# Redesigning a minibinder against an Spx/MgsR regulator

Our target is a bacterial transcriptional regulator of the Spx/MgsR family.

Target sequence: MLFVHYPKCTTCKRAKKWLDEHQISYEERDIKENNPSLEELKEWYQRSGLPLKRFFNTSGMLYKEMKLKDKLPEMSEDEQLALLASDGMLVKRPIVVTEDQVLVGFKEAQWEEEL

Starting minibinder: SLKFFSKRELKRMLAIVIRIVKGIKRLLANPNLSGFLRAIAKKELIKWKTFKQQIRNRIEDVEEEEANQ

In silico complex, binder last:
Amino acid sequence: MLFVHYPKCTTCKRAKKWLDEHQISYEERDIKENNPSLEELKEWYQRSGLPLKRFFNTSGMLYKEMKLKDKLPEMSEDEQLALLASDGMLVKRPIVVTEDQVLVGFKEAQWEEEL
Amino acid sequence: SLKFFSKRELKRMLAIVIRIVKGIKRLLANPNLSGFLRAIAKKELIKWKTFKQQIRNRIEDVEEEEANQ
């Protein structure tokens, strides 16, 4: 299981603690230092079943500064994926990737059901 | 279409679909399940997991709409 997170993020710290308390094995990946590739984001998007907007870090400084709330509806999916691949700080975290699932954001009730 | 259901109804539907998915996963965990029944169960699992995610997506859309009012 791949755990994509930002170590300084409080939500990611809670998610990591949850994984450790449940004795779930995972490989860590820093979303800033080793950001998701375009190919990975395409695959994760398809596997997740989520609308693409859920992959954006909407509370983040870059999201707000770039005014993405107003711009994303005007962009194609390929353009949005390229944008996410350009800077890991635009990507919603944490992300869990397994063989059959991609979970975006830490939701404890969902993680207890799925993991 | 899921747009006609209230948030409460969607959450009830989600709970039911979660149980269905768990039941299919338990069936697939049986090593003695026939190859024919295994193939059917795998197709059903995909269908129900897809519907589960659609319900979750709809609930999140409703919650987002409420937060923007």
């Amino acid at each position: 299981m791949l755990f994509v997170h930002y170590p300084k993020c409080t939500t990611c710290k809670r998610a990591k603690k949850w994984l450790d308390e449940h004795q779930i094995s995972y490989e860590e990946r820093d979303i800033k230092e080793n950001n998701p590739s375009l190919e990975e984001l395409k695959e994760w998007y398809q596997r997740s079943g989520l609308p693409l907007k859920r992959f954006f870090n909407t509370s983040g400084m870059l999201y707000k500064e770039m005014k993405l709330k107003d711009k994303l509806p005007e962009m194609s999916e390929d353009e949005q994926l390229a944008l996410l691949a350009s800077d890991g700080m635009l990507v919603k975290r944490p992300i869990v990737v397994t063989e059959d699932q991609v979970l975006v954001g830490f939701k404890e009730a969902q993680w207890e059901e799925e993991l | 279409s899921l747009k006609f259901f209230s948030k409460r109804e969607l959450k009830r539907m989600l709970a039911i679909v979660i149980r269905i998915v768990k039941g299919i996963k338990r069936l697939l965990a049986n090593p003695n399940l026939s190859g024919f029944l295994r193939a059917i169960a795998k197709k059903e699992l995909i269908k129900w997991k897809t519907f589960k995610q659609q319900i979750r997506n709809r609930i999140e859309d409703v919650e987002e709409e409420e937060a923007n009012q």

Every structure and every effect on binding that follows is computed rather than measured.

## Glutamine 53 to histidine and arginine 56 to tyrosine

Introduced into the starting binder, glutamine 53 to histidine and arginine 56 to tyrosine produce a large predicted loss in binding. Both sit on the binder's second helix, where Gln53 rests against target Gly49, and Arg56 touches target Gln110 and forms salt bridges with Glu113 and Glu114. The mutant cannot be placed reliably on the target. Losing the positive charge is a plausible cause, but we cannot separate the changes. The start remains our working design.

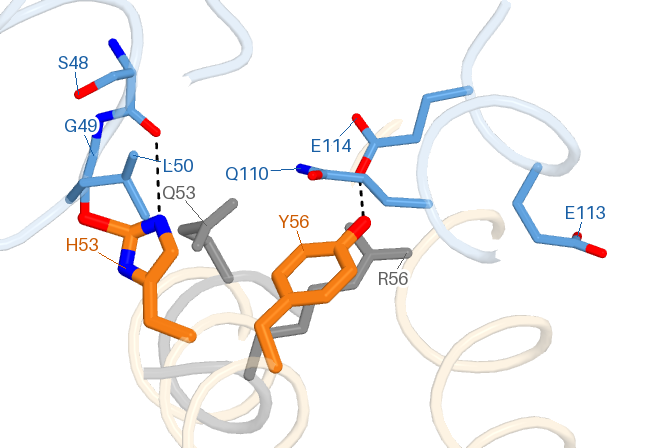
Glutamine 53 to histidine and arginine 56 to tyrosine, with old side chains gray, new ones orange, and target residues, including Gly49, Glu113 and Glu114, blue. Each close-up shows one of several predicted models, with close polar atoms joined by dashes; the description keeps to bonds found in a majority of the models.

## Glutamate 60 to tryptophan

Incorporating glutamate 60 to tryptophan is predicted to reduce affinity sharply. Further along the second helix, Glu60 pairs with target Arg54 and Lys107. Tryptophan offers these positive groups bulk in place of an opposite charge, which may be why no convincing complex emerges. We keep the glutamate.

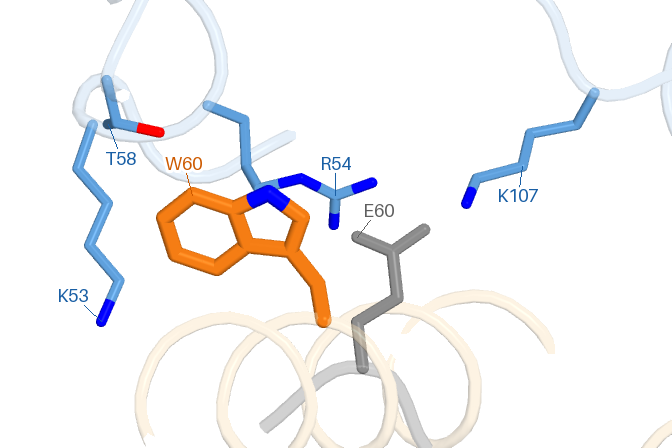
Glutamate 60 to tryptophan, near target Lys53, Arg54 and Lys107.

## Threonine 50 to isoleucine

Should we change threonine 50 to isoleucine, predicted recognition of the target improves greatly. Thr50, on the second helix, has no lasting partner, whereas isoleucine lies against target Arg47. Remember that arginine has a hydrocarbon stem, which can suit a nonpolar neighbour.

The surrounding contacts shift too. Binder Leu45 and Ile46 now meet target Asp100, and binder Lys49 hydrogen-bonds to target Gln101. In exchange, binder Ile18, Arg56 and Glu60 let go of target Glu113, Gln110 and Lys107, respectively. The gain may therefore reflect a different seating of the whole helix. This mutant becomes the working design.

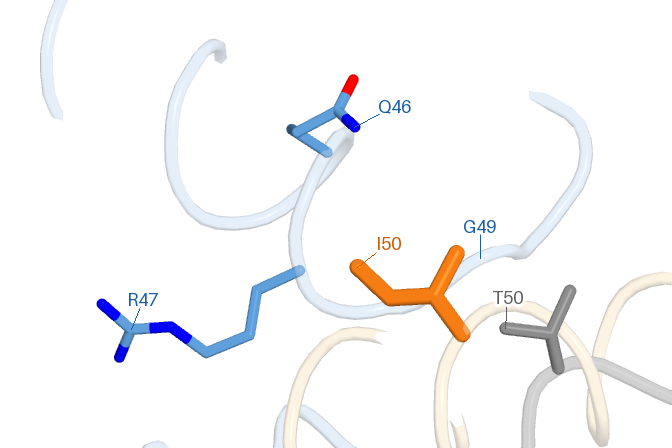
Threonine 50 to isoleucine, near target Gln46, Arg47 and Gly49.

## Glutamate 60 to tryptophan, alongside Ile50

In this new background, glutamate 60 to tryptophan is expected to render the binder far less potent than the working design. Glu60 now bridges only to target Arg54, yet replacing it again leaves no dependable binding arrangement. That pairing seems to matter even without target Lys107, or else the large ring does not fit. Glu60 stays.

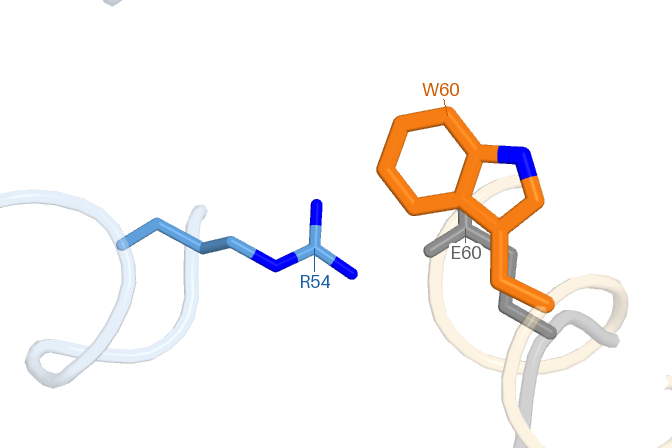
Glutamate 60 to tryptophan, beside target Arg54.

## Glutamate 60 to tryptophan and valine 62 to leucine

Introduced together, glutamate 60 to tryptophan and valine 62 to leucine produce a large loss in computed binding. Val62, on the same helix, has no stable contact with the target, while Glu60 holds target Arg54. The mutant's placement is uncertain. Tryptophan alone does comparable damage, and leucine evidently cannot rescue it, so we take neither.

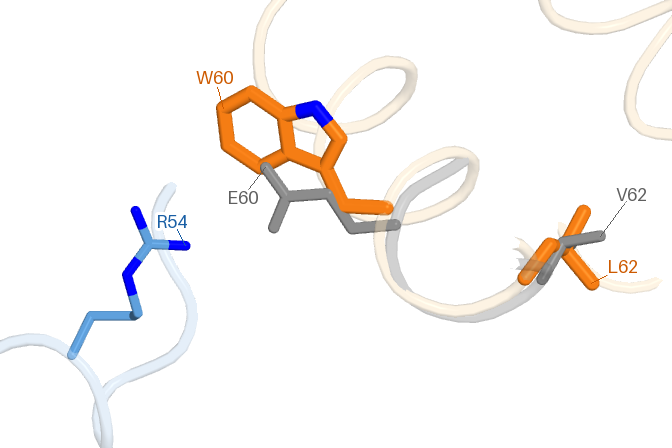
Glutamate 60 to tryptophan and valine 62 to leucine, overlaid on the earlier design's pose, with target Arg54.

## Phenylalanine 36 to arginine

Incorporating phenylalanine 36 to arginine leaves predicted affinity about the same. Trading a ring for a charge is chemically drastic, but neither side chain engages the target from this early part of the second helix. A contact between binder Asn57 and target Pro51 disappears at no evident cost. We stay with Phe36.

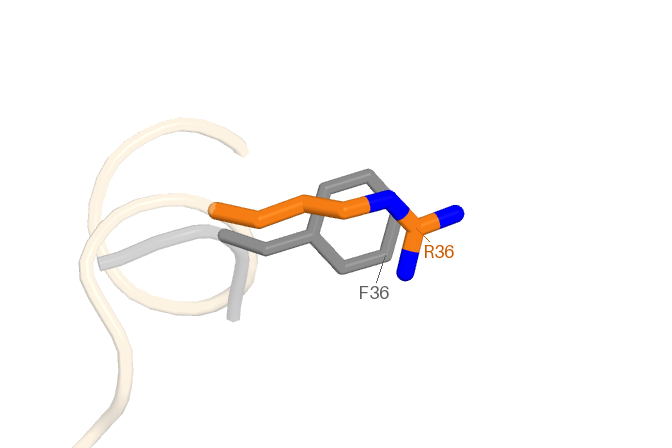
Phenylalanine 36 to arginine, with no target residue close enough to draw.

## Leucine 45 to lysine

Should we change leucine 45 to lysine, modelled recognition deteriorates. Leu45, on the second helix, leans on target Asp100. Lysine keeps that contact and adds a salt bridge to it, while binder Asn57 loses target Pro51. So why the setback? The contacts do not really explain it. Perhaps an exposed ion pair fails to repay the cost of restraining a flexible, well-hydrated lysine. Leu45 stays.

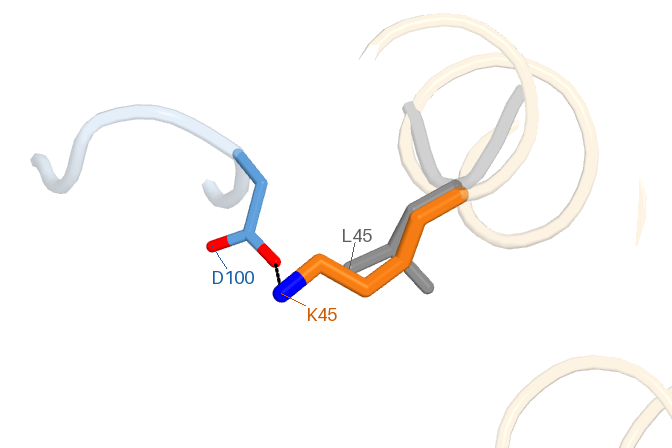
Leucine 45 to lysine, beside target Asp100.

## Arginine 12 to glutamate

Arginine 12 to glutamate is expected to leave the binder about as potent as the working design. This reverses a charge on the first helix, but neither residue has a steady partner on the target, and the interface is unchanged. We retain Arg12.

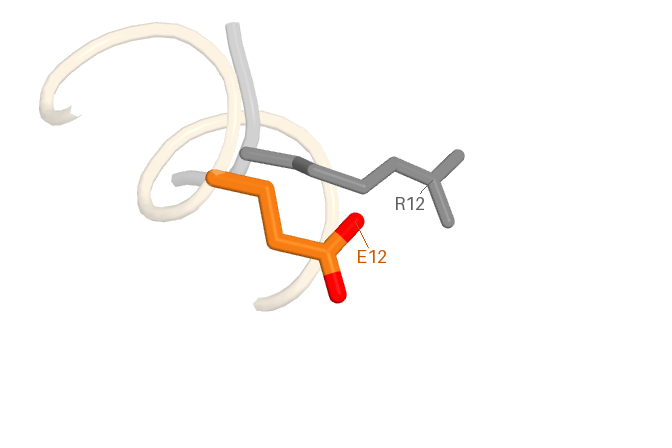
Arginine 12 to glutamate, with no target residue near enough to show.

## Isoleucine 46 to histidine and lysine 49 to leucine

Introduced into the working design, isoleucine 46 to histidine and lysine 49 to leucine produce a large predicted loss in binding. These positions lie a turn apart on the second helix. Histidine gives up the contact Ile46 makes with target Asp100. Leucine still touches target Asp100 and Gln101, but cannot supply lysine's salt bridge or hydrogen bond. Binder Asn57 also leaves target Pro51. Either change could be responsible, and neither goes forward.

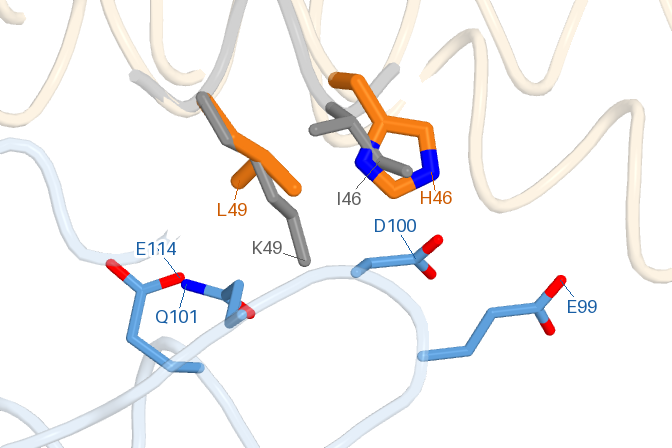
Isoleucine 46 to histidine and lysine 49 to leucine, with target Glu99, Asp100, Gln101 and Glu114.

## Isoleucine 50 to glutamine

Incorporating isoleucine 50 to glutamine greatly reduces computed affinity. The polar glutamine does not hold target Arg47, and notice what follows: binder Leu45 and Ile46 leave target Asp100, the hydrogen bond to target Gln101 breaks, and binder Ile18, Arg56 and Glu60 recover their original partners. We are essentially back at the threonine arrangement, which suggests that a nonpolar residue here supports the newer seating. Ile50 stays.

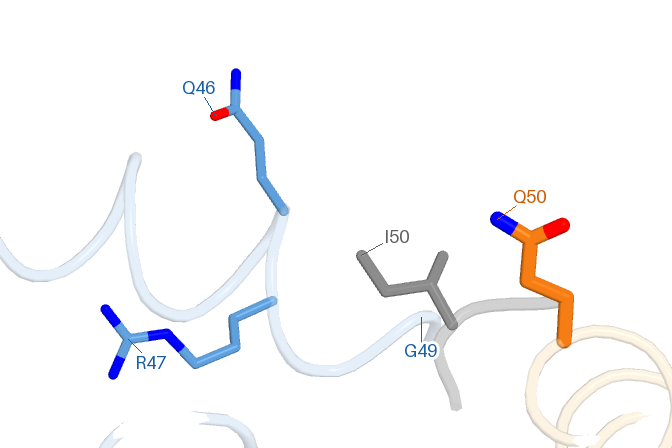
Isoleucine 50 to glutamine, near target Gln46, Arg47 and Gly49.

## Glycine 23 to alanine and leucine 27 to isoleucine

Should we change glycine 23 to alanine and leucine 27 to isoleucine, predicted recognition continues essentially unaltered. Both lie on the first helix, without lasting target contacts before or after. Alanine generally favors a helix more than glycine does, and binder Lys42 now touches target Glu99, but no clear benefit follows. The working design stands.

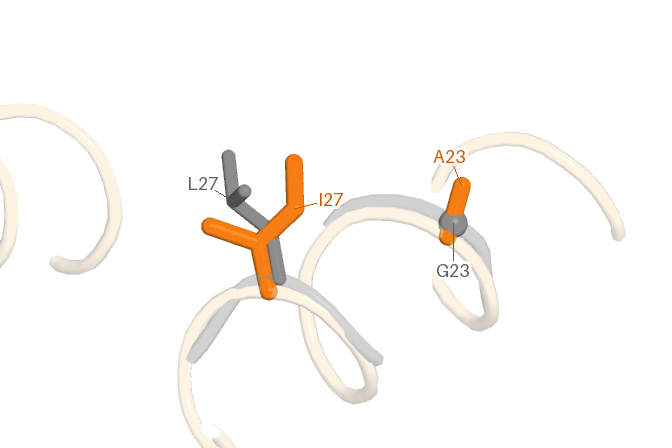
Glycine 23 to alanine and leucine 27 to isoleucine, with no target residue within drawing range.

## Isoleucine 46 to valine

Isoleucine 46 to valine is predicted to render the binder far less potent. Valine is only one carbon smaller, yet it no longer holds target Asp100. Binder Leu45 loses that residue too, Lys49 loses its hydrogen bond to target Gln101, and Ile50 comes off target Arg47. Instead, binder Ile18 and Lys22 engage target Glu113, and binder Arg56 returns to target Gln110. The newer seating apparently depends on the reach of Ile46 as well, so we keep it.

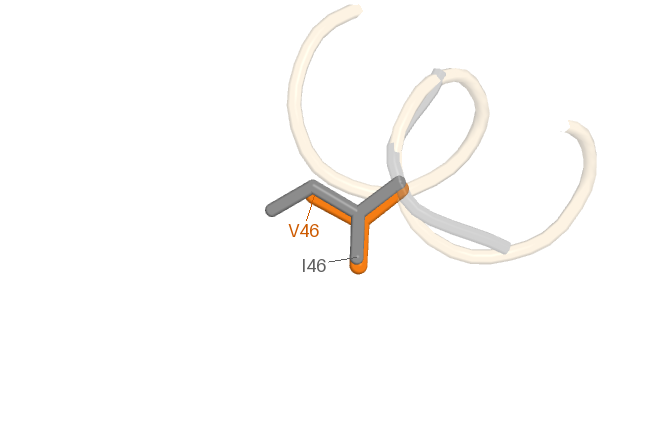
Isoleucine 46 to valine, with the old binder overlaid on the new pose and no target residue close enough to draw.

## Asparagine 57 to glutamine

Introduced into the working design, asparagine 57 to glutamine produces a loss in modelled binding. From the second helix, Asn57 hydrogen-bonds to the backbone of target Gly49 and touches target Pro51. The longer glutamine keeps Pro51 but bonds to target Arg54 instead. Binder Gln54 and Glu60 pick up target Gly49 and Lys107, respectively, yet these gains seem not to make up for the backbone bond. We keep Asn57.

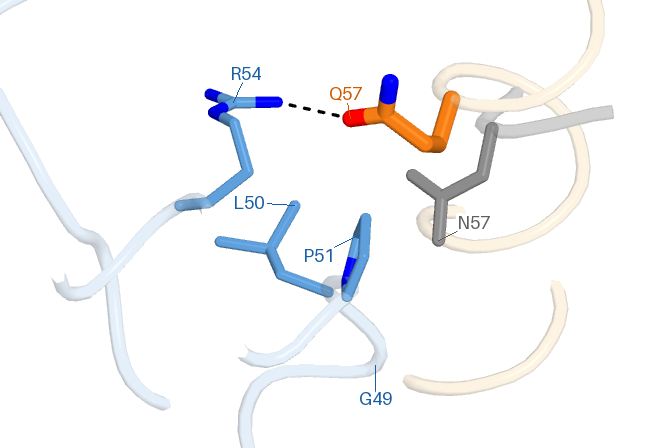
Asparagine 57 to glutamine, with target Gly49, Leu50, Pro51 and Arg54.

## Asparagine 57 to arginine

Incorporating asparagine 57 to arginine is expected to reduce affinity severely. Where asparagine fits against target Gly49 and Pro51, arginine gives us no trustworthy complex to inspect. We can only infer that it forfeits the backbone bond and brings a positive charge too near target Arg54. We set this mutant aside.

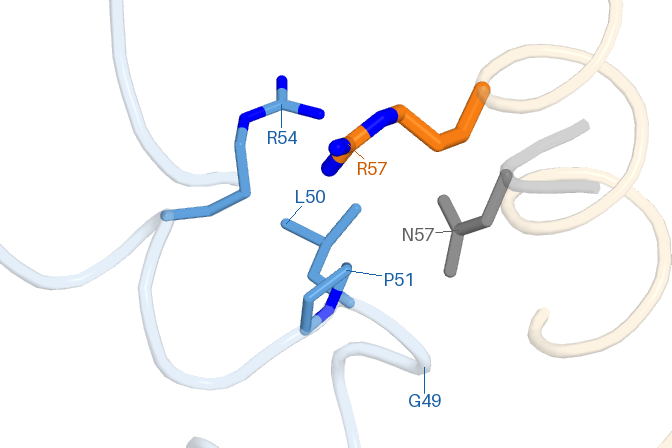
Asparagine 57 to arginine, with target Gly49, Leu50, Pro51 and Arg54.

## Glutamine 53 to histidine

Should we change only glutamine 53 to histidine, predicted recognition deteriorates. Gln53 nestles against target Gly49 and Leu50, whereas histidine hydrogen-bonds to target Gln101 and touches target Glu114. Its neighbours gain some packing, but binder Lys49 loses its own hydrogen bond to Gln101, and binder Asn57 loses its bond to the target backbone. The rigid ring may disturb more useful bonding than it adds. Gln53 stays.

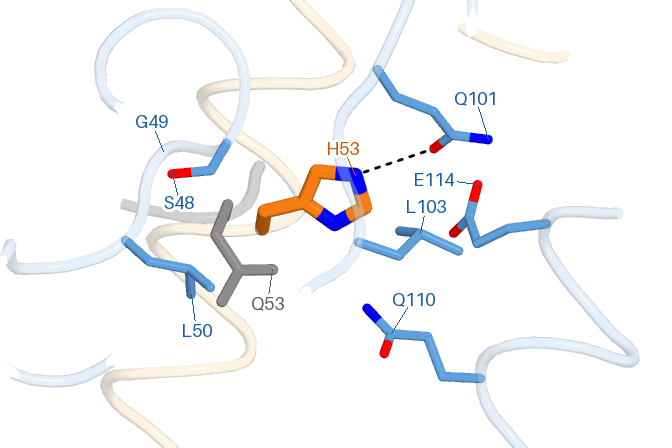
Glutamine 53 to histidine, among target residues including Gly49, Leu50, Gln101 and Glu114.

## Lysine 49 to arginine

Lysine 49 to arginine is expected to render the binder less potent than the working design. Arginine preserves the salt bridge to target Asp100 and the hydrogen bond to target Gln101, packs against the latter, and adds a bridge to target Glu114. These contacts do not account for the loss, a reminder that extra interactions need not mean a better design. We retain lysine.

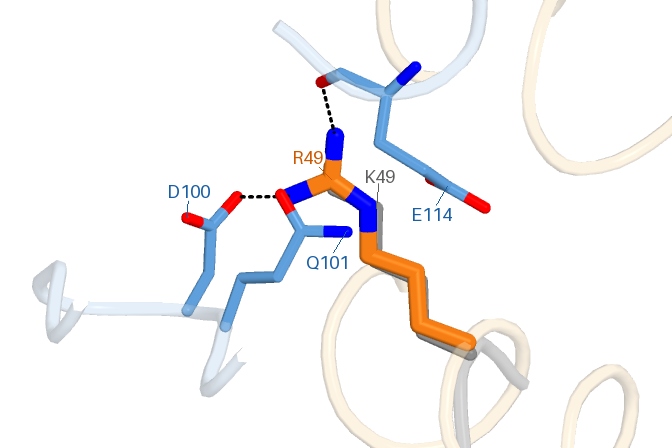
Lysine 49 to arginine, with target Asp100, Gln101 and Glu114.

## Isoleucine 46 to lysine and asparagine 57 to leucine

Introduced together, isoleucine 46 to lysine and asparagine 57 to leucine produce a large loss in predicted binding. One replaces the branched side chain lying against target Asp100, and the other removes the amide that bonds to target Gly49. With no reliable placement for the mutant, and both changes made at once, we cannot divide the blame. Neither is kept.

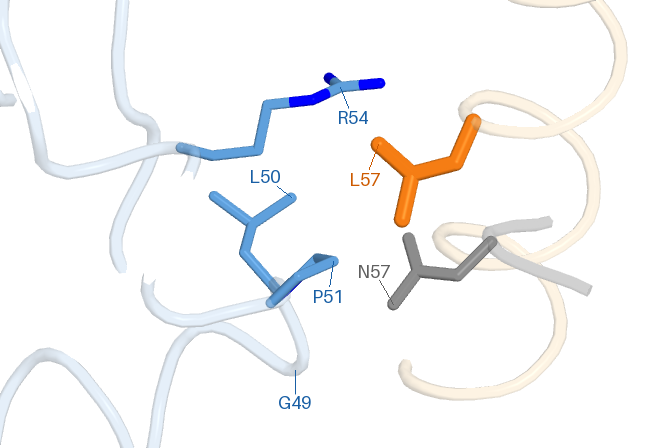
Asparagine 57 to leucine, with target Gly49, Leu50, Pro51 and Arg54.

## Isoleucine 50 to alanine and asparagine 57 to tyrosine

Incorporating isoleucine 50 to alanine and asparagine 57 to tyrosine is predicted to boost affinity. Where isoleucine presses on target Arg47, alanine only grazes target Arg47, Ser48 and Gly49. Tyrosine gives up asparagine's hold on target Gly49 and Pro51, lies against target Leu50, Arg54 and Lys107, and hydrogen-bonds to the backbone of target Val104. A ring tipped with a hydroxyl can provide both broad packing and a polar anchor.

Meanwhile, binder Gln53 leaves target Gly49 and bonds to the backbone of target Ser48 and Val102. Binder Lys49 trades its hydrogen bond with target Gln101 for packing, and binder Arg56 loses target Glu114. The smaller alanine might allow this rearrangement, but neither change is tested alone, so the credit belongs to the pair. We carry both forward.

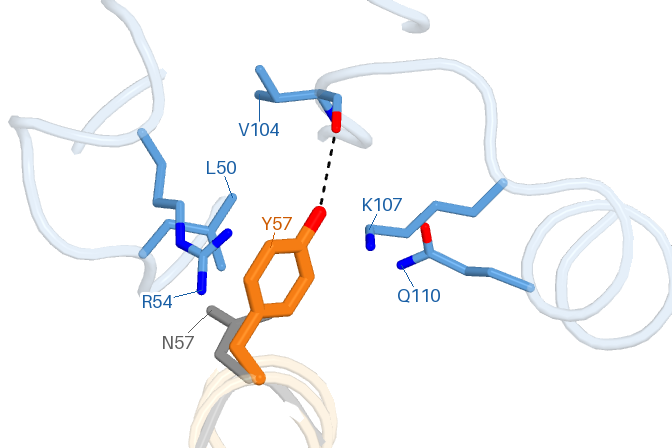
Asparagine 57 to tyrosine, with the old binder overlaid on the new pose, near target Leu50, Arg54, Val104 and Lys107.

## What this target wants from a binder

That mutant is our best design overall. It differs from the start by threonine 50 to alanine and asparagine 57 to tyrosine, and is predicted to bind far better, through a confidently modelled interface.

Final sequence: SLKFFSKRELKRMLAIVIRIVKGIKRLLANPNLSGFLRAIAKKELIKWKAFKQQIRYRIEDVEEEEANQ

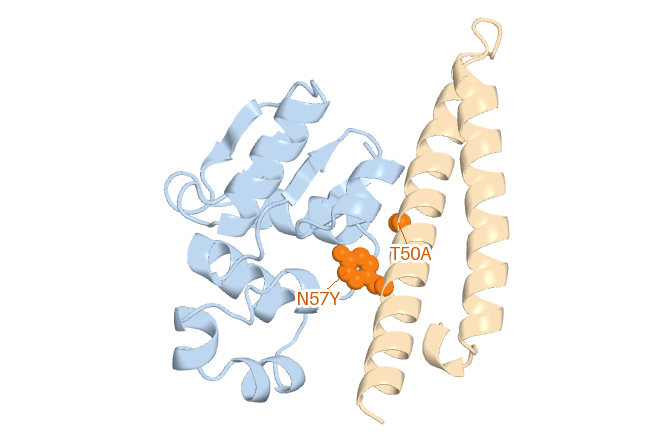
The whole final complex, with the target pale blue, the binder pale orange, and side chains that differ from the start as orange spheres.

The predictions favor an interface carried by the binder's second helix, with charges matched to the target's. Binder Lys42, Lys49, Lys52 and Arg56 meet target Glu99, Asp100, Glu114 and Glu113, respectively, while binder Glu60 and Asp61 meet target Lys107 and Arg54. Of these, only positions 49 and 60 are tested, and both prefer their original residues to the alternatives tried.

Among those charges, the predictions favor nonpolar Leu45 and Ile46 against target Asp100, and side chains at 53 and 57 that can hydrogen-bond to the target's backbone. With binder Asn57, position 50 prefers isoleucine to threonine or glutamine, but alanine at 50 with tyrosine at 57 does better still.

On the binder, they argue against tryptophan at 60, shortening Ile46, histidine at 53, and glutamine or arginine at 57. They also disfavor lysine at 45 and arginine at 49, despite the added salt bridges, and they show little to gain from the changes tried away from the interface.